Antibody Fv variants against a putative pterin-4-alpha-carbinolamine dehydratase

The target is a putative pterin-4-alpha-carbinolamine dehydratase from Pontibacillus.

Target (residues cited without a chain prefix): MSTLSQTEIKQKHEDIPQWEVKDEVEIERVYTFAQYKDGLEFVQQIGTIADEKDHHPSIRLEYKEVIVALTSHDVGGLTNRDFDLAQRFDEVYENRK

Starting Fv (residues prefixed VH or VL, numbered sequentially along each chain): VH: QVQLQESGPGLVKPSETLSLTCTVSGFSISKQHWHWVRQAPGKGLEWLGVILPSGRTRYNTPFTSRLTISVDTSKNQFSLKLSSVTAADTAVYYCARRLSFYLDHWGQGTLVTVSS VL: EIVLTQSPDFQSVTPKEKVTITCRASQSVDYDLHWYQQKPDQSPKLLIKHSSELASGIPSRFSGSGSGTDFTLTINSLEAEDAATYYCQQYYDGPITFGQGTKLEIK

The predicted pose of the binder on its target:
Amino acid sequence: MSTLSQTEIKQKHEDIPQWEVKDEVEIERVYTFAQYKDGLEFVQQIGTIADEKDHHPSIRLEYKEVIVALTSHDVGGLTNRDFDLAQRFDEVYENRK
Amino acid sequence: QVQLQESGPGLVKPSETLSLTCTVSGFSISKQHWHWVRQAPGKGLEWLGVILPSGRTRYNTPFTSRLTISVDTSKNQFSLKLSSVTAADTAVYYCARRLSFYLDHWGQGTLVTVSS
Amino acid sequence: EIVLTQSPDFQSVTPKEKVTITCRASQSVDYDLHWYQQKPDQSPKLLIKHSSELASGIPSRFSGSGSGTDFTLTINSLEAEDAATYYCQQYYDGPITFGQGTKLEIK
């Protein structure tokens, strides 16, 4: 598994347009919620997916937001795994509505 | 809830351009991934392409020279144009939304017949 | 392009029996394999996502399994309304592709 090129990152970013690409090595999204408990449930759901995929984000739970960041630490940059997980997390968020 | 509805002429002459519109309701067309899929009579499903939130498109290889997918955000619609059609392009055409890796909402489909 | 091959192409089945449909991918798609049901004259409807997750509103008699290249859709107690054509689909890599379909008819 190797890091994605700048061109590949731009292409993969089209699948997750609400995520921010930071320094070509990390992607991040802020998810918003009406209540703290909703964010807590979201954290549990995405944590379960991360364990299943053996690839884990940084997660910060705030009062009405959850900030999620992904990178592939083992290769020092972004890989397909990061973008695939981001899509799964967006799916969880969309299906809650 | 997301609802999709295809519209356009049901009969197109050979060598002309097939043109369809998908009207989206219950959701903004912006920031989503909108696909076209077709199914020839008695045959399986064939993916045609997608228009991305950026306005860029991805087309299935056989259609790259003939297919144009576009979006009109003011009407909450996206469209399909397939040029130089032949009888092989006779099919039911579906518009669909992608969520993650699968198509979670489909239009009802519209049959387009290519005939003289 | 990833080719999906379903088996069987067609099966005549008896109500209440267990039905198994397979989908084989030409290369690994991990768990990115989804199933659709298409009844006559209707649009496809999502049944199973990510190999084994039931879509909203789908009866529990439907189940999916598999990873990598070999996937299975199971209907545990077939009902008459399950007469339809079933398609597998991937978007792991390249263009979206579908299997050729498996048609189930009730005896």
């Amino acid at each position: 598994m190797s890091t994605l090129s700048q061109t590949e990152i731009k292409q993969k970013h089209e699948d997750i347009p609400q995520w921010e690409v930071k320094d070509e090595v990390e992607i991040e999204r802020v998810y918003t919620f009406a209540q703290y408990k909703d964010g807590l449930e979201f954290v549990q759901q995405i944590g379960t997916i991360a364990d299943e995929k053996d690839h884990h984000p940084s997660i910060r739970l705030e009062y009405k937001e959850v900030i999620v960041a992904l990178t592939s630490h083992d290769v020092g940059g972004l890989t397909n795994r990061d973008f695939d997980l981001a899509q799964r997390f967006d799916e969880v968020y969309e299906n809650r509505k | 809830q997301v609802q999709l509805q295809e519209s356009g002429p049901g009969l197109v002459k050979p060598s002309e351009t097939l043109s369809l519109t998908c009207t989206v309701s219950g959701f903004s067309i912006s920031k989503q991934h909108w696909h076209w899929v077709r199914q020839a009579p008695g045959k399986g499903l064939e993916w045609l392409g997608v228009i991305l939130p950026s306005g860029r498109t991805r087309y299935n290889t056989p259609f790259t020279s003939r297919l144009t997918i576009s979006v009109d955000t003011s009407k909450n619609q996206f469209s399909l144009k397939l040029s130089s059609v032949t009888a092989a392009d006779t099919a039911v055409y579906y518009c669909a939304r992608r969520l993650s890796f699968y198509l979670d909402h489909w239009g009802q489909g519209t049959l387009v017949t290519v005939s003289s | 392009e990833i080719v999906l091959t379903q088996s069987p192409d067609f099966q005549s089945v008896t109500p209440k029996e267990k039905v198994t449909i397979t989908c084989r991918a030409s290369q690994s798609v991990d768990y990115d394999l989804h199933w659709y049901q298409q009844k006559p004259d209707q649009s496809p409807k999502l049944l199973i996502k990510h190999s084994s997750e039931l879509a909203s509103g789908i009866p529990s008699r439907f189940s999916g399994s598999g990873s990598g290249t070999d996937f299975t859709l199971t209907i545990n107690s077939l009902e008459a309304e399950d007469a339809a054509t079933y398609y597998c689909q991937q978007y792991y890599d390249g263009p979206i592709t579908f299997g050729q379909g498996t048609k189930l008819e009730i005896k």

All structures and effects on binding are computed, and none has been measured.

1. VL His50Asp is predicted to reduce binding sharply relative to the starting design, which remains the running best. In CDR-L2, the histidine hydrogen-bonds to target Arg88 and Glu91 and rests against Arg88. The mutant cannot be placed reliably on the target, so its contacts are unknown, but a carboxylate here would probably repel Glu91.

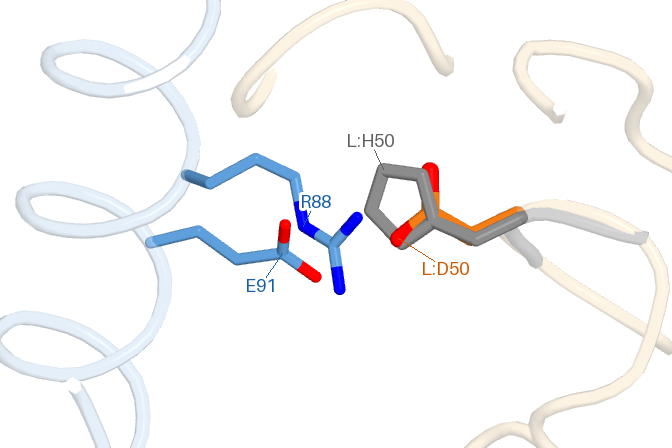
VL His50Asp overlaid on the starting pose near Arg88 and Glu91, with the old side chain gray, the new one orange and target residues blue. These views use one predicted model apiece and draw its polar contacts as dashes; the text follows the consensus of the predictions, so the two can differ.

2. VH Ser100Arg greatly loosens the modelled grip and is not kept. This CDR-H3 serine lies against Glu91 and hydrogen-bonds to it. Although arginine would complement the charge of Glu91, no dependable binding geometry emerges, suggesting that the site lacks room for it.

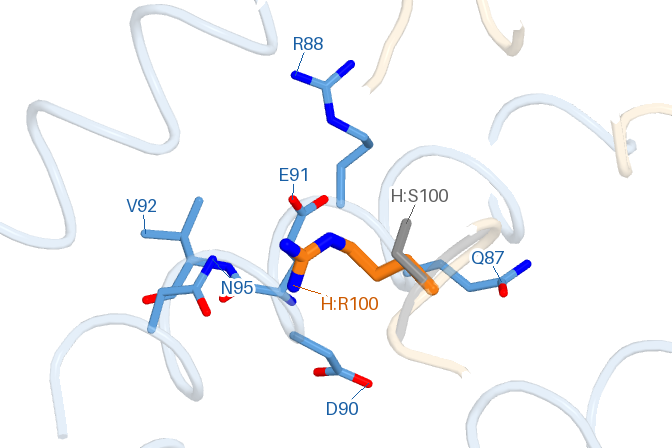
VH Ser100Arg overlaid on the starting pose near Gln87, Arg88, Asp90 and Glu91.

3. VH Tyr102Phe is computed to bind about as favorably as the running best, which stands. The CDR-H3 ring still meets Glu91 but loses its hydrogen bond, while VH Ser100 gains contact with Gln87. The hydroxyl appears to contribute little.

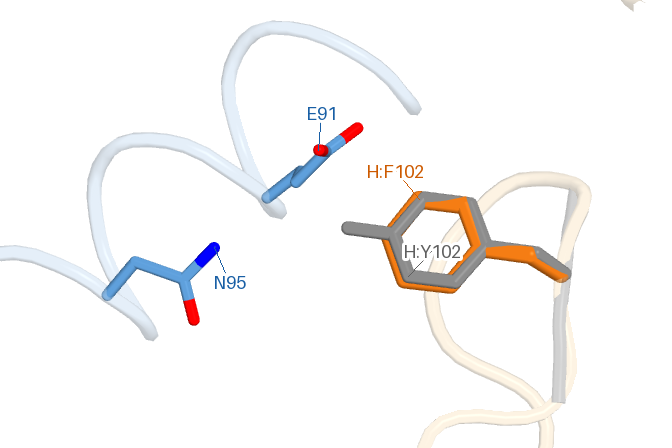
VH Tyr102Phe with Glu91 and Asn95.

4. With VH Leu52Tyr in place, the Fv is expected to bind better, and this mutant becomes the running best. Both side chains lie against Glu14 from CDR-H2. Elsewhere, VL Tyr91 gains packing and a hydrogen bond with Asp15, while VH Arg58 loses its bonds to Asp15 and the Gln11 backbone, and VH Ser100 its hydrogen bond to Glu91. The broader ring may seat the Fv more favorably, though these mixed shifts do not establish why.

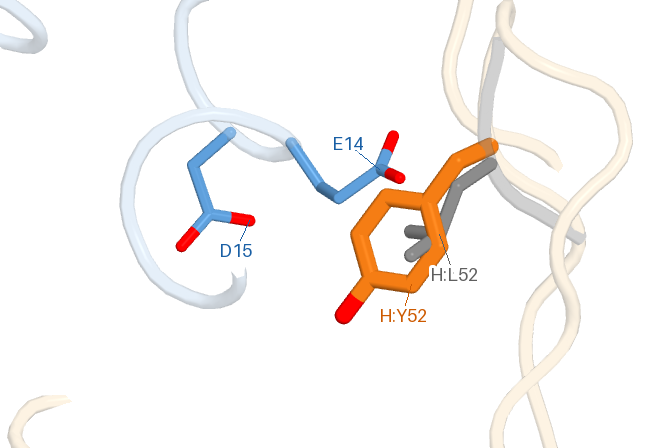
VH Leu52Tyr with Glu14 and Asp15.

5. VH Phe101Gln improves predicted binding and is carried forward. The CDR-H3 phenylalanine presses against Asp84, Gln87 and Arg88, a strongly polar stretch of helix. Glutamine stays against Gln87 and hydrogen-bonds to Asp84, which probably suits this surface better than a nonpolar ring. VH Ser100 also regains its bond to Glu91, and VL Tyr92 reaches Asn80.

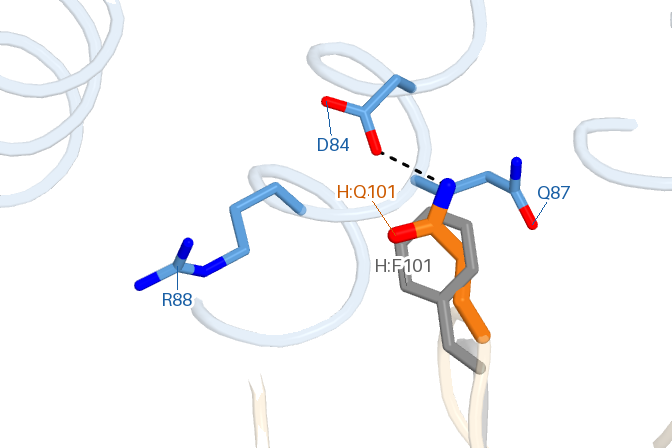
VH Phe101Gln with Asp84, Gln87 and Arg88.

6. VH Ser100Arg, now made beside VH Gln101, loosens the computed grip severely and is discarded. The serine that bonds to Glu91 is removed, and again the complex has no well-defined arrangement. Replacing the neighboring ring apparently does not make room for arginine.

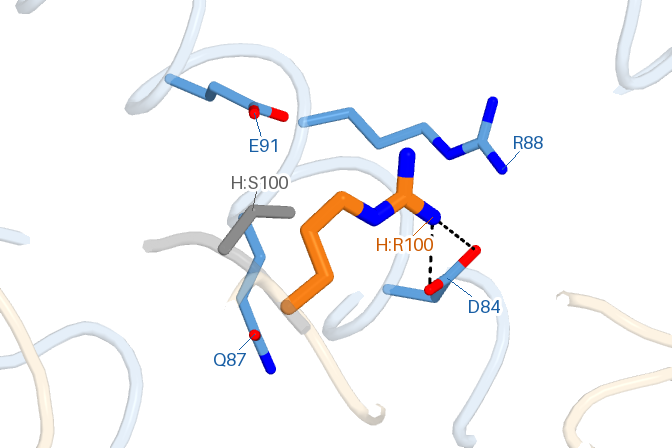
VH Ser100Arg with Asp84, Gln87, Arg88 and Glu91.

7. VL Tyr91Ser binds far less favorably than the running best in the modelled complex and is dropped. The CDR-L3 tyrosine touches Asp15 and hydrogen-bonds to it, whereas serine makes no persistent contact, presumably being too short. VH Tyr52 takes up contact with Asp15, but VH His33 loses its bond to the Glu14 backbone, and packing at Pro17 and Glu91 diminishes.

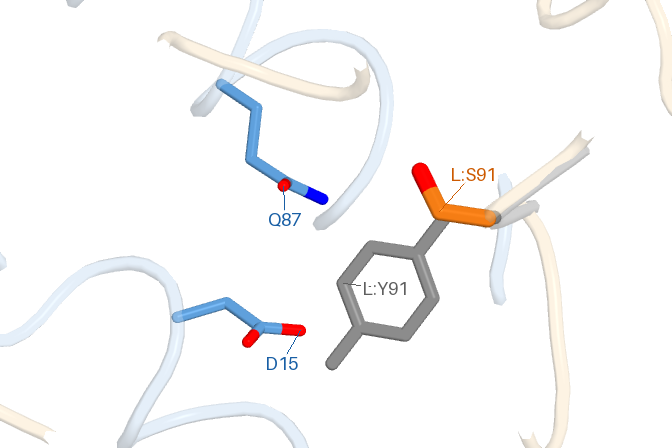
VL Tyr91Ser with Asp15 and Gln87.

8. With VL His50Glu, the Fv is expected to bind far worse, so histidine stays. Glutamate forms salt bridges with Lys53 and Arg88, but sits close to the like-charged Asp84 and gives up the hydrogen bond to Glu91. VH Ser100 also loses its Glu91 bond, and VL Asp30 switches from Lys53 to Arg81. Both acidic replacements fare badly, suggesting that the surrounding carboxylates outweigh the attraction of Arg88.

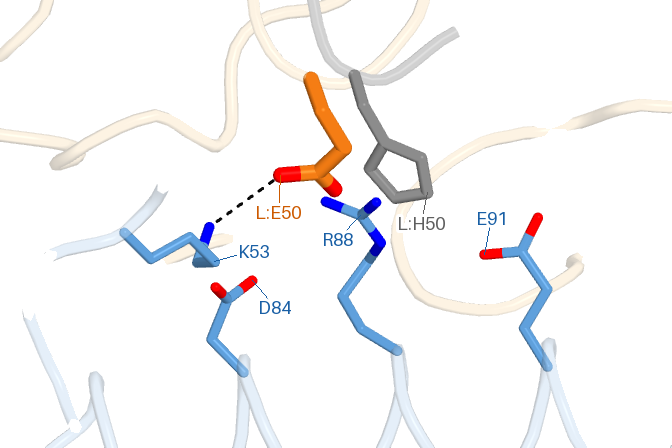
VL His50Glu with Lys53, Asp84, Arg88 and Glu91.

9. VH Ser100Asp strongly reduces predicted binding and is not retained. The mutant has no trustworthy placement from which to read contacts. Exchanging a hydroxyl that bonds to Glu91 for a larger, negative group likely brings both repulsion and crowding.

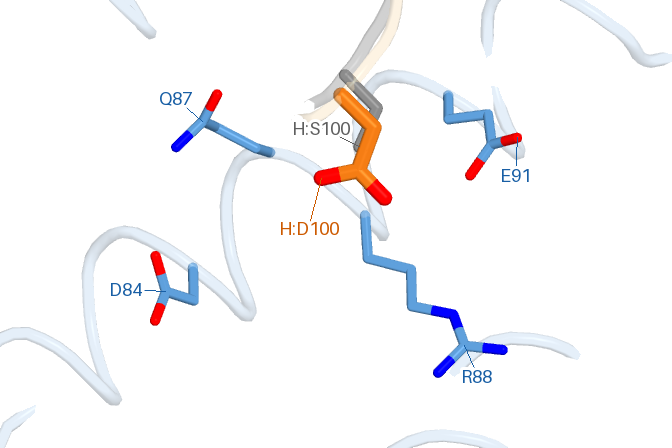
VH Ser100Asp with Asp84, Gln87, Arg88 and Glu91.

10. VL Asp32Asn greatly tightens the modelled grip and joins the running best. The CDR-L1 aspartate sits near the negative charge of Asp84, whereas the similarly sized amide hydrogen-bonds to it. Turning repulsion into a bond probably explains the gain. VH Ser100 also bonds to the Gln87 backbone, and VH Gln101 to Gln87 and the Asp84 backbone, although some packing at Asp15, Pro17 and Glu91 is lost.

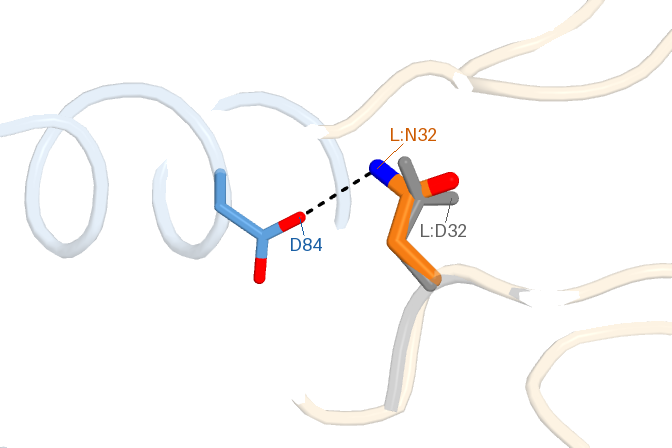
VL Asp32Asn with Asp84.

11. VH Ser100Ala is computed to bind about as well as the running best and is not adopted. Alanine remains against Glu91 without the hydrogen bonds to that residue and the Gln87 backbone, and VH His33 regains contact with Asp15. Small size seems to matter more here than the hydroxyl.

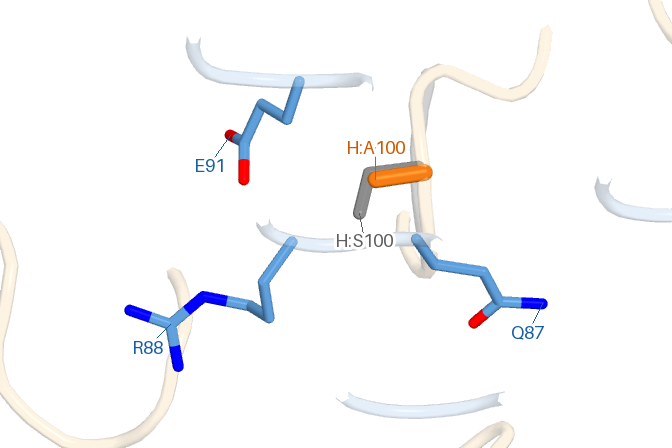
VH Ser100Ala with Gln87, Arg88 and Glu91.

12. With VH Tyr52Phe, expected binding is about the same, and tyrosine is kept. Either ring lies against Glu14. This suggests that the earlier gain over leucine comes from the aromatic ring itself.

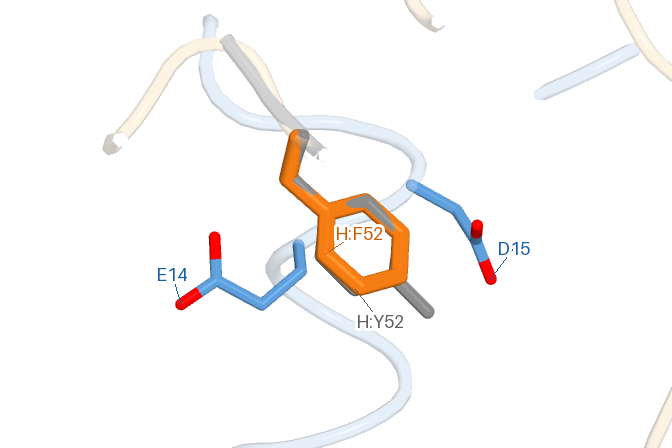
VH Tyr52Phe with Glu14 and Asp15.

13. VL Tyr31His does essentially nothing to predicted binding, and the running best stands. The CDR-L1 tyrosine covers Glu52 and Lys53, while the smaller histidine reaches only Glu52. The packing against Lys53 appears dispensable.

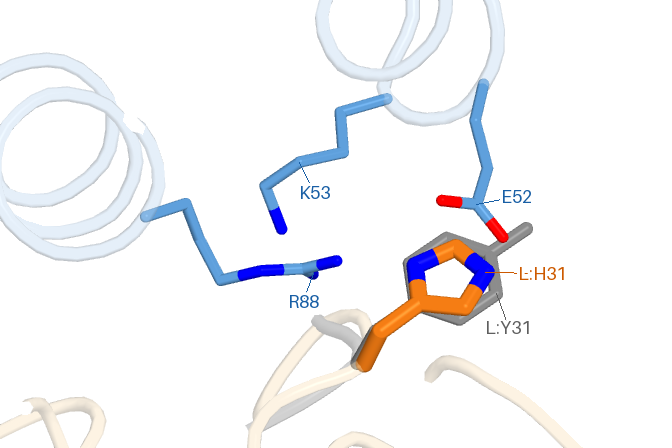
VL Tyr31His with Glu52, Lys53 and Arg88.

14. VH Arg56Lys neither tightens nor loosens the computed grip appreciably and is not carried forward. Lysine preserves this CDR-H2 position's packing with Glu14 but not its salt bridge. That ion pair may add little, perhaps because Glu14 has other partners, including VH Ser54.

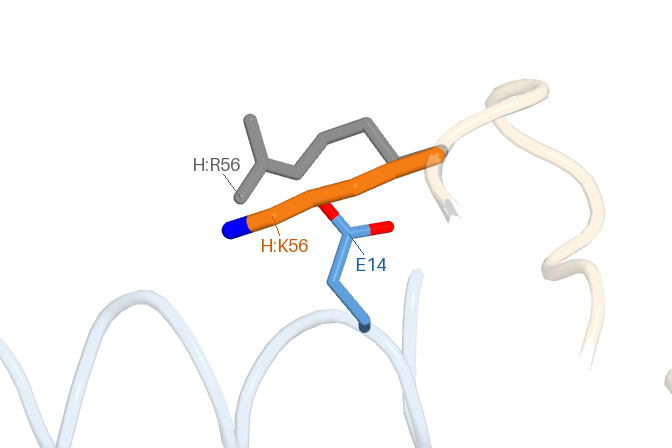
VH Arg56Lys with Glu14.

15. VH Arg98Ser binds less favorably than the running best in the model and is set aside. The CDR-H3 arginine forms a salt bridge with Asp15, whereas serine has no lasting contact with the target. VH His33 also loses its bond to the Glu14 backbone. A new hydrogen bond from VH Tyr52 to Asp15 apparently cannot replace the charge pairing.

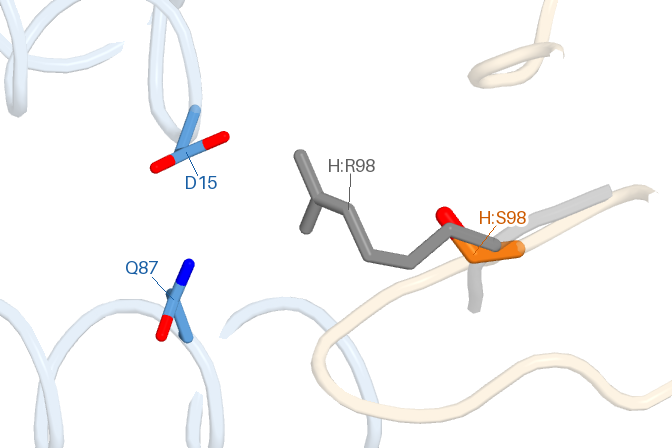
VH Arg98Ser with Asp15 and Gln87.

16. With VL Asn32Arg, the Fv is expected to bind far worse, so asparagine stays. Arginine trades the hydrogen bond to Asp84 for packing and a salt bridge. Some packing returns elsewhere, but VH Ser100 loses its bond to the Gln87 backbone, and VH Arg56 and VH Arg58 no longer rest against Glu14 and Gln11, respectively. The long side chain may shift the whole Fv at a cost that the favorable charge does not repay.

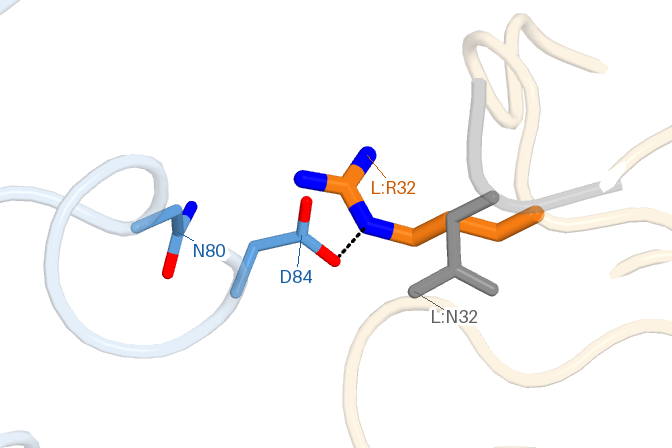
VL Asn32Arg with Asn80 and Asp84.

17. VH Ser100Lys reduces predicted binding and is not kept. Lysine forms salt bridges with Asp90 and Glu94 but forfeits the hydrogen bonds to Glu91 and the Gln87 backbone. Since alanine loses those bonds without evident penalty, bulk is the likelier cause.

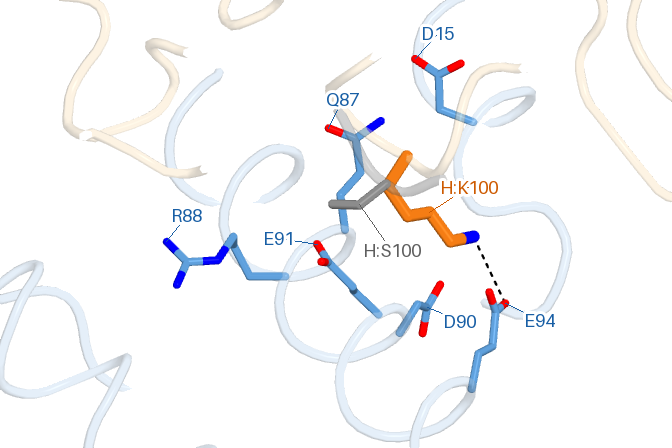
VH Ser100Lys with Gln87, Asp90, Glu91 and Glu94.

The best design overall combines VH Leu52Tyr/Phe101Gln with VL Asp32Asn. It is predicted to bind far better than the starting Fv, and its interface is modelled with confidence.

Final sequence: VH: QVQLQESGPGLVKPSETLSLTCTVSGFSISKQHWHWVRQAPGKGLEWLGVIYPSGRTRYNTPFTSRLTISVDTSKNQFSLKLSSVTAADTAVYYCARRLSQYLDHWGQGTLVTVSS VL: EIVLTQSPDFQSVTPKEKVTITCRASQSVDYNLHWYQQKPDQSPKLLIKHSSELASGIPSRFSGSGSGTDFTLTINSLEAEDAATYYCQQYYDGPITFGQGTKLEIK

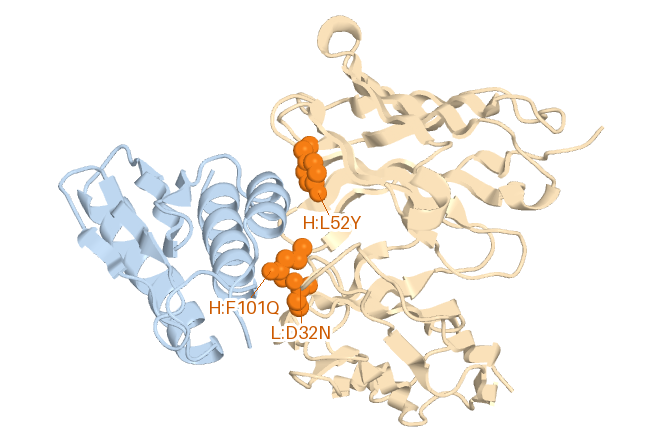
The final complex, with the target pale blue, the Fv pale orange and side chains that differ from the start as orange spheres.

The predictions favor a binder that engages two largely acidic helical patches. At Glu14 and Asp15, they favor an aromatic ring at VH 52 against Glu14, with VH Arg98 and VL Tyr91 reaching Asp15. Along Asp84, Gln87, Arg88 and Glu91, they favor neutral hydrogen-bonding groups: amides at VL 32 and VH 101 for Asp84, and histidine at VL 50 for Arg88 and Glu91. VH 100 is best kept small, as serine or alanine. Conservative changes at VH 56, VH 102 and VL 31 are tolerated.

The predictions disfavor acidic side chains at VL 32, VL 50 and VH 100, and shortening VH Arg98 or VL Tyr91 to serine. They also disfavor long basic residues at VL 32 and VH 100, where even a new salt bridge accompanies weaker computed binding.